Side-chain swaps in a nanobody directed at a DUF86 protein

The target is a bacterial DUF86 domain-containing protein. The site is a mostly helical surface formed by stretches near the two ends of its sequence, together with a short C-terminal loop.

Target sequence: MDWSLIEQKLESLRRSIQRVKEKCPKNAAALGSDYDAQDILSLNLTRAVQMCVDIGTHLVARSEYPPPATMGKTFDILCESGIITADLANRLKKAVGFRNLAVHNYESINWAIVFAIATAHLQDFEEFAKAVVRLNDK

The binder is a nanobody (VHH) of 118 residues, with this starting sequence: EVKLVESGGGLVQPGGSLRLSCAASGFTSEILLMGWYRQTPGKQRDLVADILFEDFADYGDSVKGRFTISRDNTKNTVYLQMNSLKPEDTAVYYCAAALIKGGGRFYWGQGTQVTVSS

Modelled complex:
Amino acid sequence: MDWSLIEQKLESLRRSIQRVKEKCPKNAAALGSDYDAQDILSLNLTRAVQMCVDIGTHLVARSEYPPPATMGKTFDILCESGIITADLANRLKKAVGFRNLAVHNYESINWAIVFAIATAHLQDFEEFAKAVVRLNDK
Amino acid sequence: EVKLVESGGGLVQPGGSLRLSCAASGFTSEILLMGWYRQTPGKQRDLVADILFEDFADYGDSVKGRFTISRDNTKNTVYLQMNSLKPEDTAVYYCAAALIKGGGRFYWGQGTQVTVSS
Repeated sequence: MDWSLIEQKLESLRRSIQRVKEKCPKNAAALGSDYDAQDILSLNLTRAVQMCVDIGTHLVARSEYPPPATMGKTFDILCESGIITADLANRLKKAVGFRNLAVHNYESINWAIVFAIATAHLQDFEEFAKAVVRLNDK
Repeated sequence: EVKLVESGGGLVQPGGSLRLSCAASGFTSEILLMGWYRQTPGKQRDLVADILFEDFADYGDSVKGRFTISRDNTKNTVYLQMNSLKPEDTAVYYCAAALIKGGGRFYWGQGTQVTVSS
């Protein structure tokens, strides 16, 4: 296992989460009219998802499982491997859906949903990071 | 080298409170996770509570609502406030940490005894 790569991704994930927390406006309406906050939140949320996918891909590549065909399949494999719960895997797959929308269809972003992610769902990425760190807690 | 120093353990009556502290020093990179595990003789260490990054706390099921973990990132210190203590909370409590550049390694303190008895 290449812990140097995993640690690099975890550091990037931490910074992205902190940036979202620091720059998230007070409510969804404020986010909907603040183009700077929109850029900061969408970039850093997209990056947070990508860091989780990159770590997951590395873990799966060192397993018996075949390479996943999609980002979301990565989390299904991690669940089957006992690394994350089914509930967390499902929440991270929804985050992949957001990342794909933000990358491919930025004009279709619903900023109320982004606000909900930024205020109520950052813990999904933190739960993933904790599961990865805890792989060696024995 | 990384050093974790626990304090605040002791003997307390059921229903009482204790506050554990753990100070980290000697680390060469930022700390990803700090927390508390506990161990009774003959058993594996069990997670009590931890904080990932700056403020993401998690708790073992048996301590939720009674224990509160907090972290002072400026002092690299983690605290465990233990309220409504029960005899089953009797254990050696270990501080634990994982570093950003720790190679996946967990670092452990020497442990502090908490005894809940009349």

Residues are numbered sequentially along each chain, not by an antibody scheme. Structures and outcomes alike are computed rather than measured, with each effect resting on a prediction model's assessment of the interface. Each mutant carries one swap and is ranked against the incumbent, the best design up to that point.

1. The swap D50→W replaces a CDR2 aspartate that lies against target K130 and forms salt bridges with K130 and R134. The prediction to note is much weaker affinity. The mutant has no reliable pose, so its contacts cannot be read. Tryptophan probably costs the charge pairing while adding bulk that is hard to accommodate. The starting design remains the incumbent.

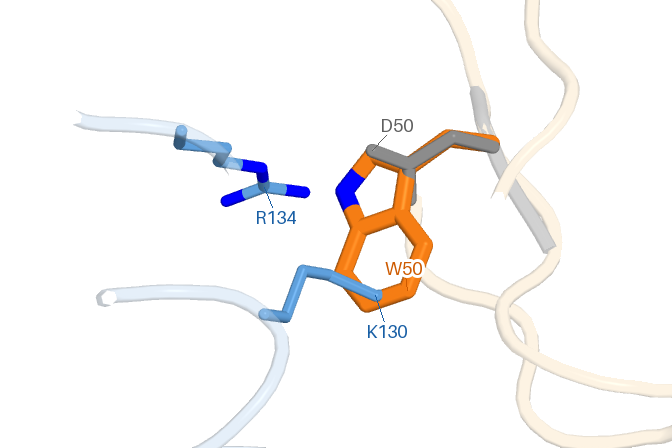
D50→W laid onto the incumbent's pose, with the old side chain gray, the new one orange, and target K130 and R134 blue. Each close-up shows one of several predicted models, with close polar atoms joined by dashes; only those that persist from model to model count as bonds in the text.

2. In CDR3, G103→K replaces a glycine whose backbone hydrogen-bonds to target E7. The modelled result reads as a loss for binding. K103 keeps that bond and binder L32 gains contact with target L10, but binder G104 loses its own backbone bond to E7. Lysine forms no salt bridge, and its side chain may disturb a turn suited to glycine. G103 stays.

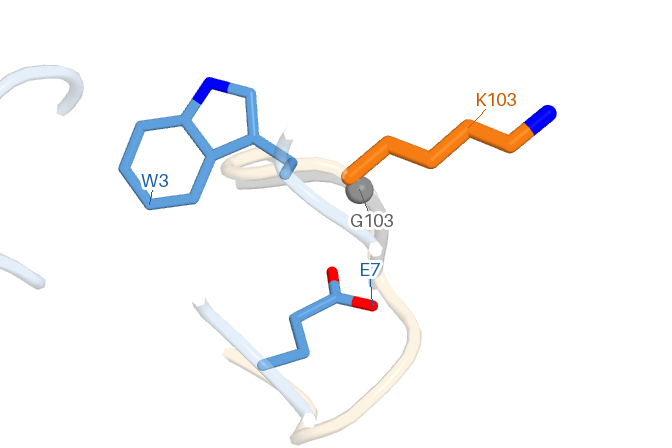
G103→K beside target W3 and E7.

3. The swap L52→Y alters a CDR2 leucine that rests on target E126, A129 and K130. Here is what it does to predicted affinity: it lowers it sharply. The model cannot place this mutant with confidence. Leucine plausibly fits a shallow hollow over the small target alanine, where a tyrosine ring would be crowded. The incumbent stands.

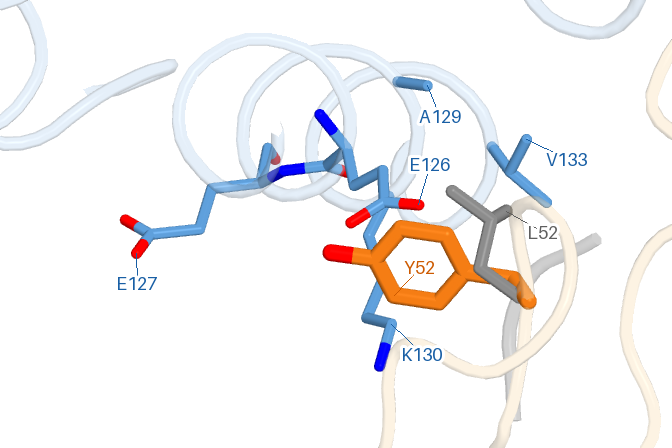
L52→Y laid onto the incumbent's pose, with target E126, E127, A129, K130 and V133.

4. Binder F56, also in CDR2, spreads across target Q123, E126, E127 and K130, and its backbone hydrogen-bonds to K130. According to the structural model, F56→P greatly decreases binding. No dependable pose emerges. Proline removes the aromatic surface, lacks an amide hydrogen and restricts the backbone, and any of these could contribute. F56 is kept.

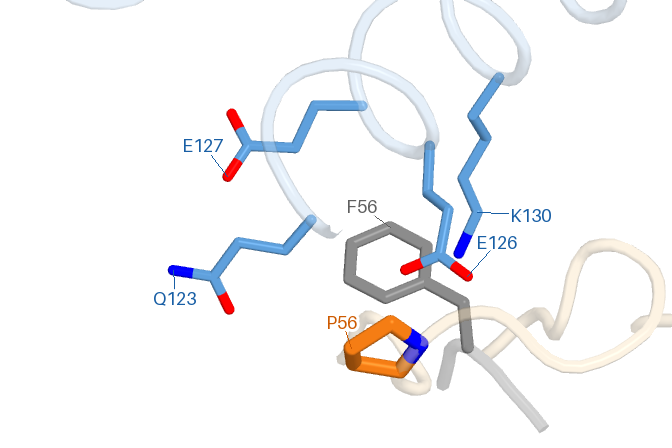
F56→P laid onto the incumbent's pose, with target Q123, E126, E127 and K130.

5. The swap E54→Q neutralizes a CDR2 glutamate that forms a salt bridge with target R14. Note that predicted affinity stays about where it is. Q54 has no persistent target contact, and binder E30 now sits near the like-charged target E11. The lost bridge seems to be worth little, as is common for ion pairs open to water. The incumbent keeps E54.

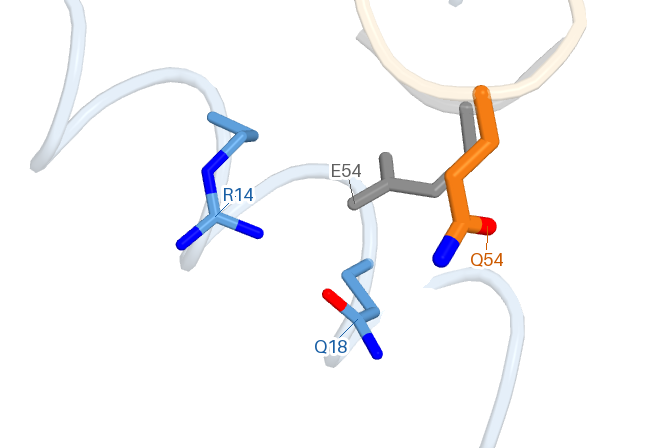
E54→Q beside target R14 and Q18.

6. In CDR1, L32→E puts an acid in place of a leucine that touches target V133. The computed outcome amounts to a heavy loss for binding. The mutant's placement is uncertain, but a likely cause is the cost of stripping water from a carboxylate next to a nonpolar valine. L32 stays.

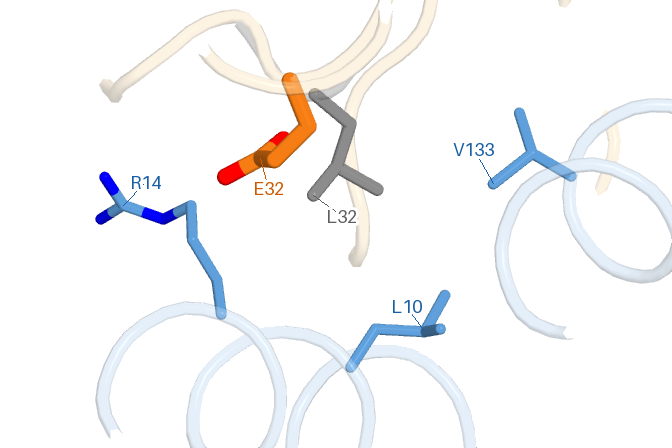
L32→E laid onto the incumbent's pose, with target L10, R14 and V133.

7. The swap L52→N exchanges the leucine on target E126, A129 and K130 for a polar residue of roughly similar size. Its effect is to lower predicted affinity steeply. No trustworthy pose is found. Because excess bulk cannot explain this result, the position appears to need nonpolar character as well as fit. The swap is dropped.

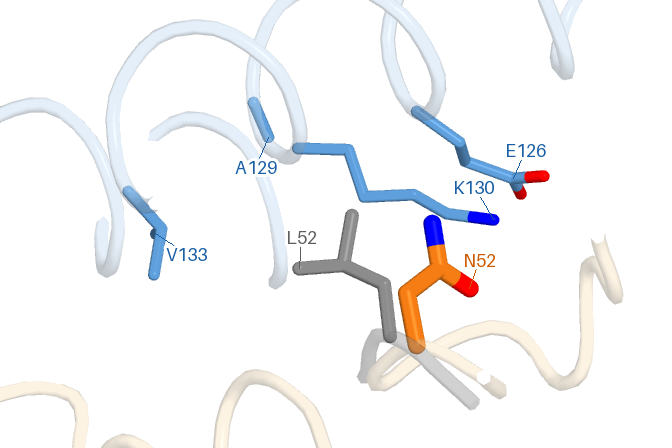
L52→N with target E126, A129, K130 and V133.

8. The swap D50→E lengthens by one methylene the acid that lies against target K130 and pairs with K130 and R134. In the structural model, binding decreases. E50 retains the salt bridges but not the packing, and binder L33 loses contact with target K130 and V133. Binder Y37 shifts its hydrogen bond from target D137 to R134, while binder D58 and G103 gain polar links to target K130 and N136, respectively. The longer acid may preserve charge pairing at the expense of close fit. D50 is kept.

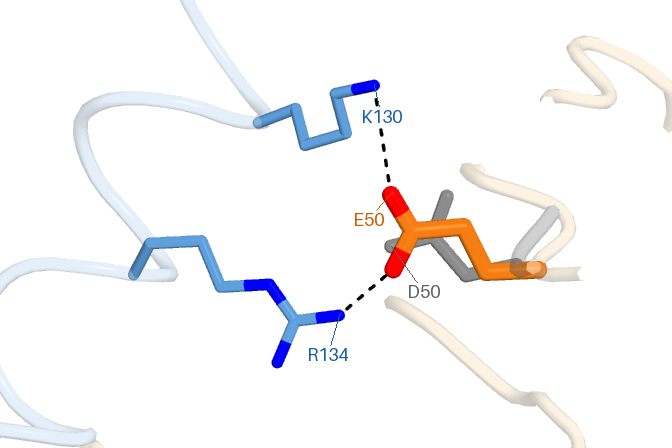
D50→E beside target K130 and R134.

9. With L52→D, a negative charge replaces the leucine lying over target E126, A129 and K130. The result to note is a much weaker predicted affinity. The model settles on no reliable pose. Although aspartate could in principle pair with target K130, it probably sacrifices nonpolar packing, as asparagine would, and may also repel target E126. L52 remains.

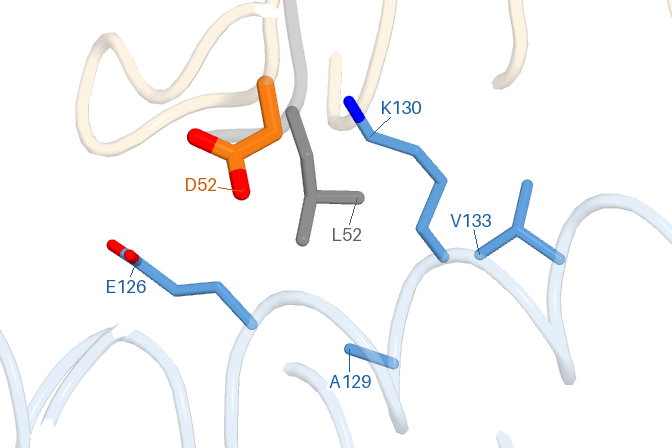
L52→D laid onto the incumbent's pose, with target E126, A129, K130 and V133.

10. The swap G103→T places a β-branched residue where the CDR3 backbone hydrogen-bonds to target E7. Judged by the prediction, it is a major loss for binding. The pose is too uncertain to supply contacts. Branching next to the backbone limits conformation more than lysine's unbranched chain does, which could explain the larger penalty. The incumbent is unchanged.

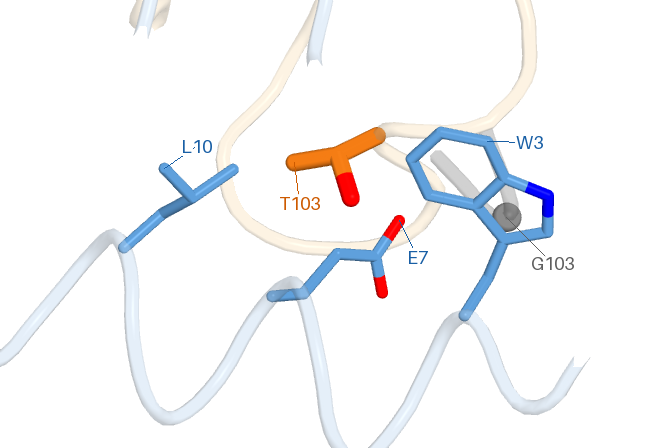
G103→T laid onto the incumbent's pose, with target W3, E7 and L10.

11. The neighbouring swap G102→Y replaces another glycine whose backbone bonds to target E7. Here is what it does in the model: it raises affinity. Y102 itself makes no lasting target contact. Binder S29 gains a hydrogen bond to target E7, binder L32 reaches target L10, and binder E30 approaches the like-charged target E11. Meanwhile binder Y37 lets go of target D137, and binder D50 loses its packing against target K130. These contacts offer no clear explanation, though an indirect effect on loop shape is possible. This mutant becomes the incumbent.

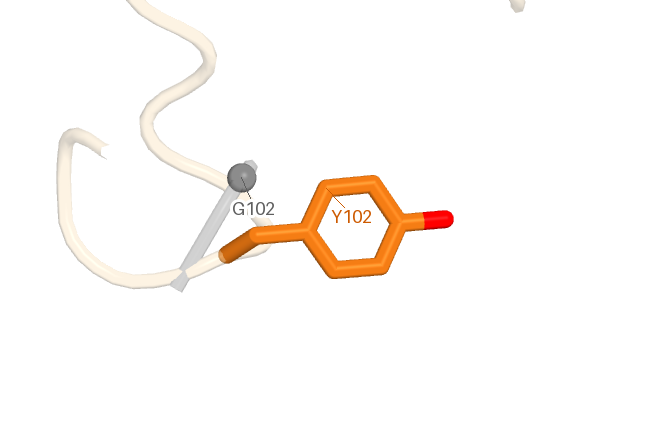
G102→Y with the old binder laid onto the new pose and no target residue near enough to draw.

12. On the Y102 background, L52→I substitutes an isomer for the leucine contacting target E126, A129 and K130. The structural model indicates decreased binding. I52 holds A129 and K130 but misses E126, and binder L33 loses contact with target R134. The penalty is milder than for the other swaps here, suggesting that an aliphatic side chain of this size helps but that leucine's shape matters too. L52 is retained.

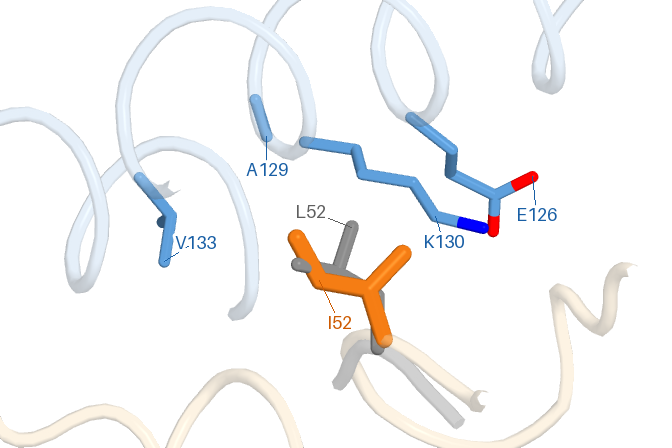
L52→I with target E126, A129, K130 and V133.

13. In CDR1, E30→P removes a glutamate that forms a salt bridge with target R14 and lies near the acidic target E11. Note that predicted affinity improves. P30 only grazes those residues, and the backbone of binder K101 gains a hydrogen bond to target E7. Relief of repulsion or a stiffer loop may outweigh the lost bridge, but this swap cannot separate those effects. P30 joins Y102 in the incumbent.

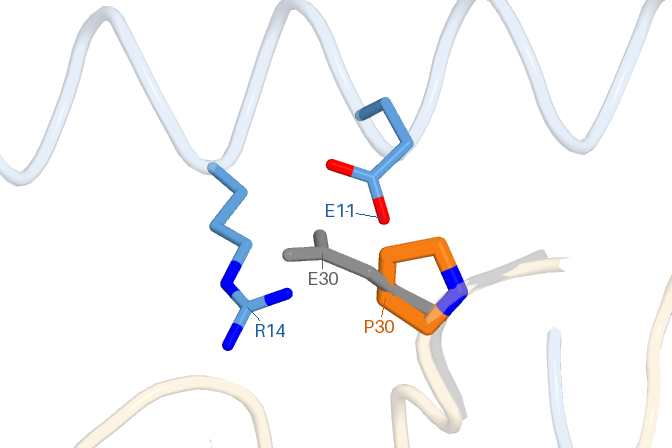
E30→P beside target E11 and R14.

14. The swap G103→V replaces a glycine whose backbone, in the present incumbent, hydrogen-bonds to target N136. The prediction reads as a large loss for binding. V103 leans on target W3 and N136, and binder E54 gains contact with target Q18, but the bond to N136 disappears, as does that between binder K101 and target E7. Like threonine, valine is β-branched and probably strains the turn. G103 stays.

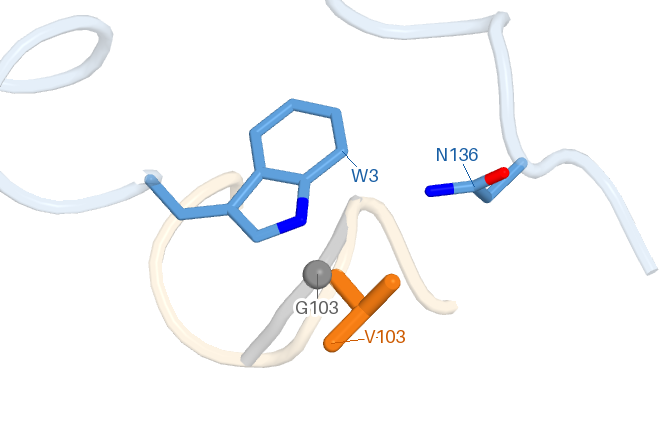
G103→V beside target W3 and N136.

15. One position along, G104→P replaces a glycine that only brushes target W3, V133 and N136. Its computed effect is to raise affinity. P104 nestles against target W3, L135 and N136, while binder L32, E54 and I100 gain contact with target V133, Q18 and W3, respectively. Binder I100 leaves target V133, and the backbone bonds from binder K101 to target E7 and binder G103 to target N136 are lost. The ring likely compensates by adding nonpolar contact and steadying the loop. P104 is carried forward.

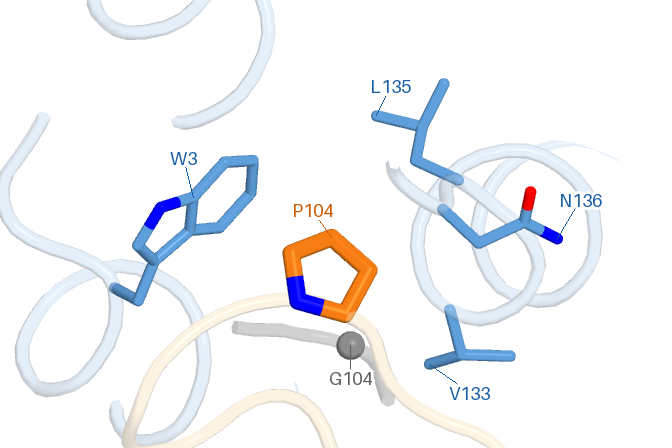
G104→P with target W3, V133, L135 and N136.

16. The swap E54→D shortens the glutamate that now lies along target R14 and Q18 and pairs with R14. According to the structural model, binding is essentially unaffected. D54 keeps the salt bridge and gives up the packing. Together with the glutamine mutant, this suggests that neither interaction contributes much. The incumbent retains E54.

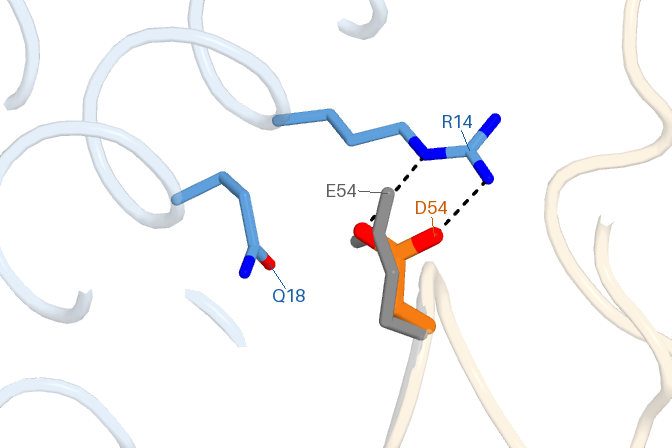
E54→D beside target R14 and Q18.

17. In CDR3, I100→F enlarges a side chain seated among target W3, E7, L10 and V132. The outcome to note is weaker predicted affinity. F100 keeps those neighbours and adds target I6 and V133, but binder L33 loses contact with target K130, and binder F106 with target R134. The ring may prop the surfaces apart, so that a local gain disturbs the fit elsewhere. I100 is kept.

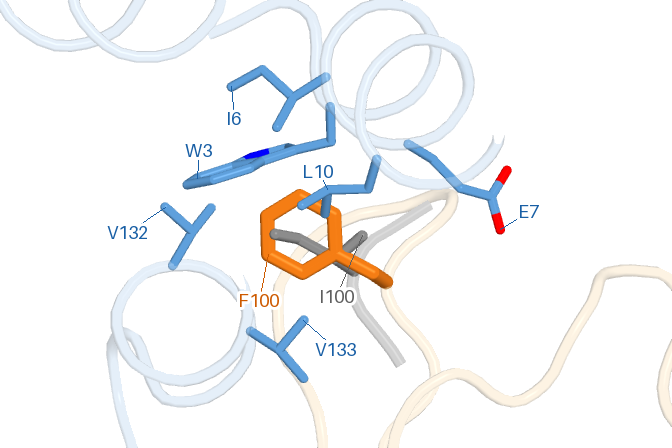
I100→F with target W3, I6, E7, L10, V132 and V133.

18. The swap P104→Y replaces the proline resting on target W3, L135 and N136. As modelled, it is a severe loss for binding. Y104 lies instead against target V133, N136 and D137 and hydrogen-bonds to D137. Binder I100 trades target L10 and V132 for V133, and binder K101 loses a backbone-to-backbone bond with target S4. Tyrosine appears to unseat CDR3 where the compact proline fits. The incumbent stands.

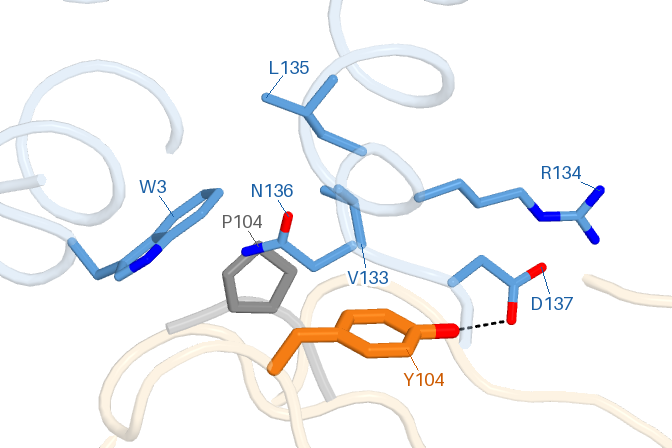
P104→Y with target W3, V133, R134, L135, N136 and D137.

The best design of the series combines E30→P, G102→Y and G104→P. It ranks far above the start in predicted binding, and its interface is modelled with confidence.

Final sequence: EVKLVESGGGLVQPGGSLRLSCAASGFTSPILLMGWYRQTPGKQRDLVADILFEDFADYGDSVKGRFTISRDNTKNTVYLQMNSLKPEDTAVYYCAAALIKYGPRFYWGQGTQVTVSS

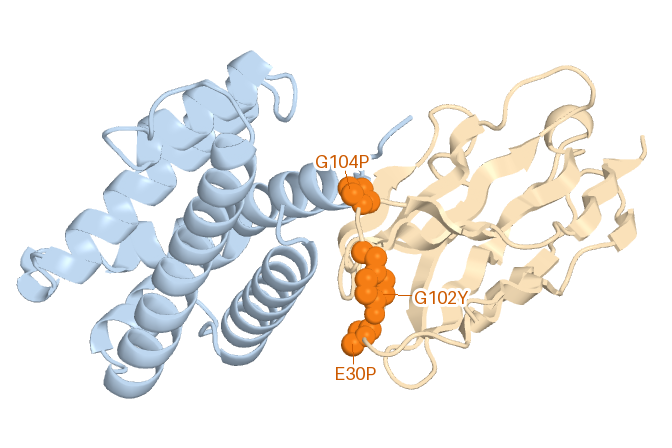
The whole final complex, with the target pale blue, the binder pale orange, and the side chains of binder P30, Y102 and P104 as orange spheres.

Against this target, the predictions favor closely fitted nonpolar side chains along the C-terminal helix: leucine at binder position 52 over target A129 and K130, leucine at 32 against target L10 and V133, and phenylalanine at 56 across target Q123, E126, E127 and K130. Beside them, position 50 does best with a short acid facing target K130 and R134. Binder L33 and F53 also pack into the site, although no swap tests them.

In CDR3, the predictions favor isoleucine at 100, glycine at 103 and proline at 104, with I100 and P104 both meeting target W3. Tyrosine at 102 and, in CDR1, proline at 30 seem to help indirectly, while position 54 accepts glutamate, aspartate or glutamine. The changes to avoid are polar residues at 52, an acid at 32, proline at 56, extra bulk at 50, 52, 100 or 104, and side chains at 103, especially β-branched ones. In these models, an added contact is seldom worth disturbing the fit around it.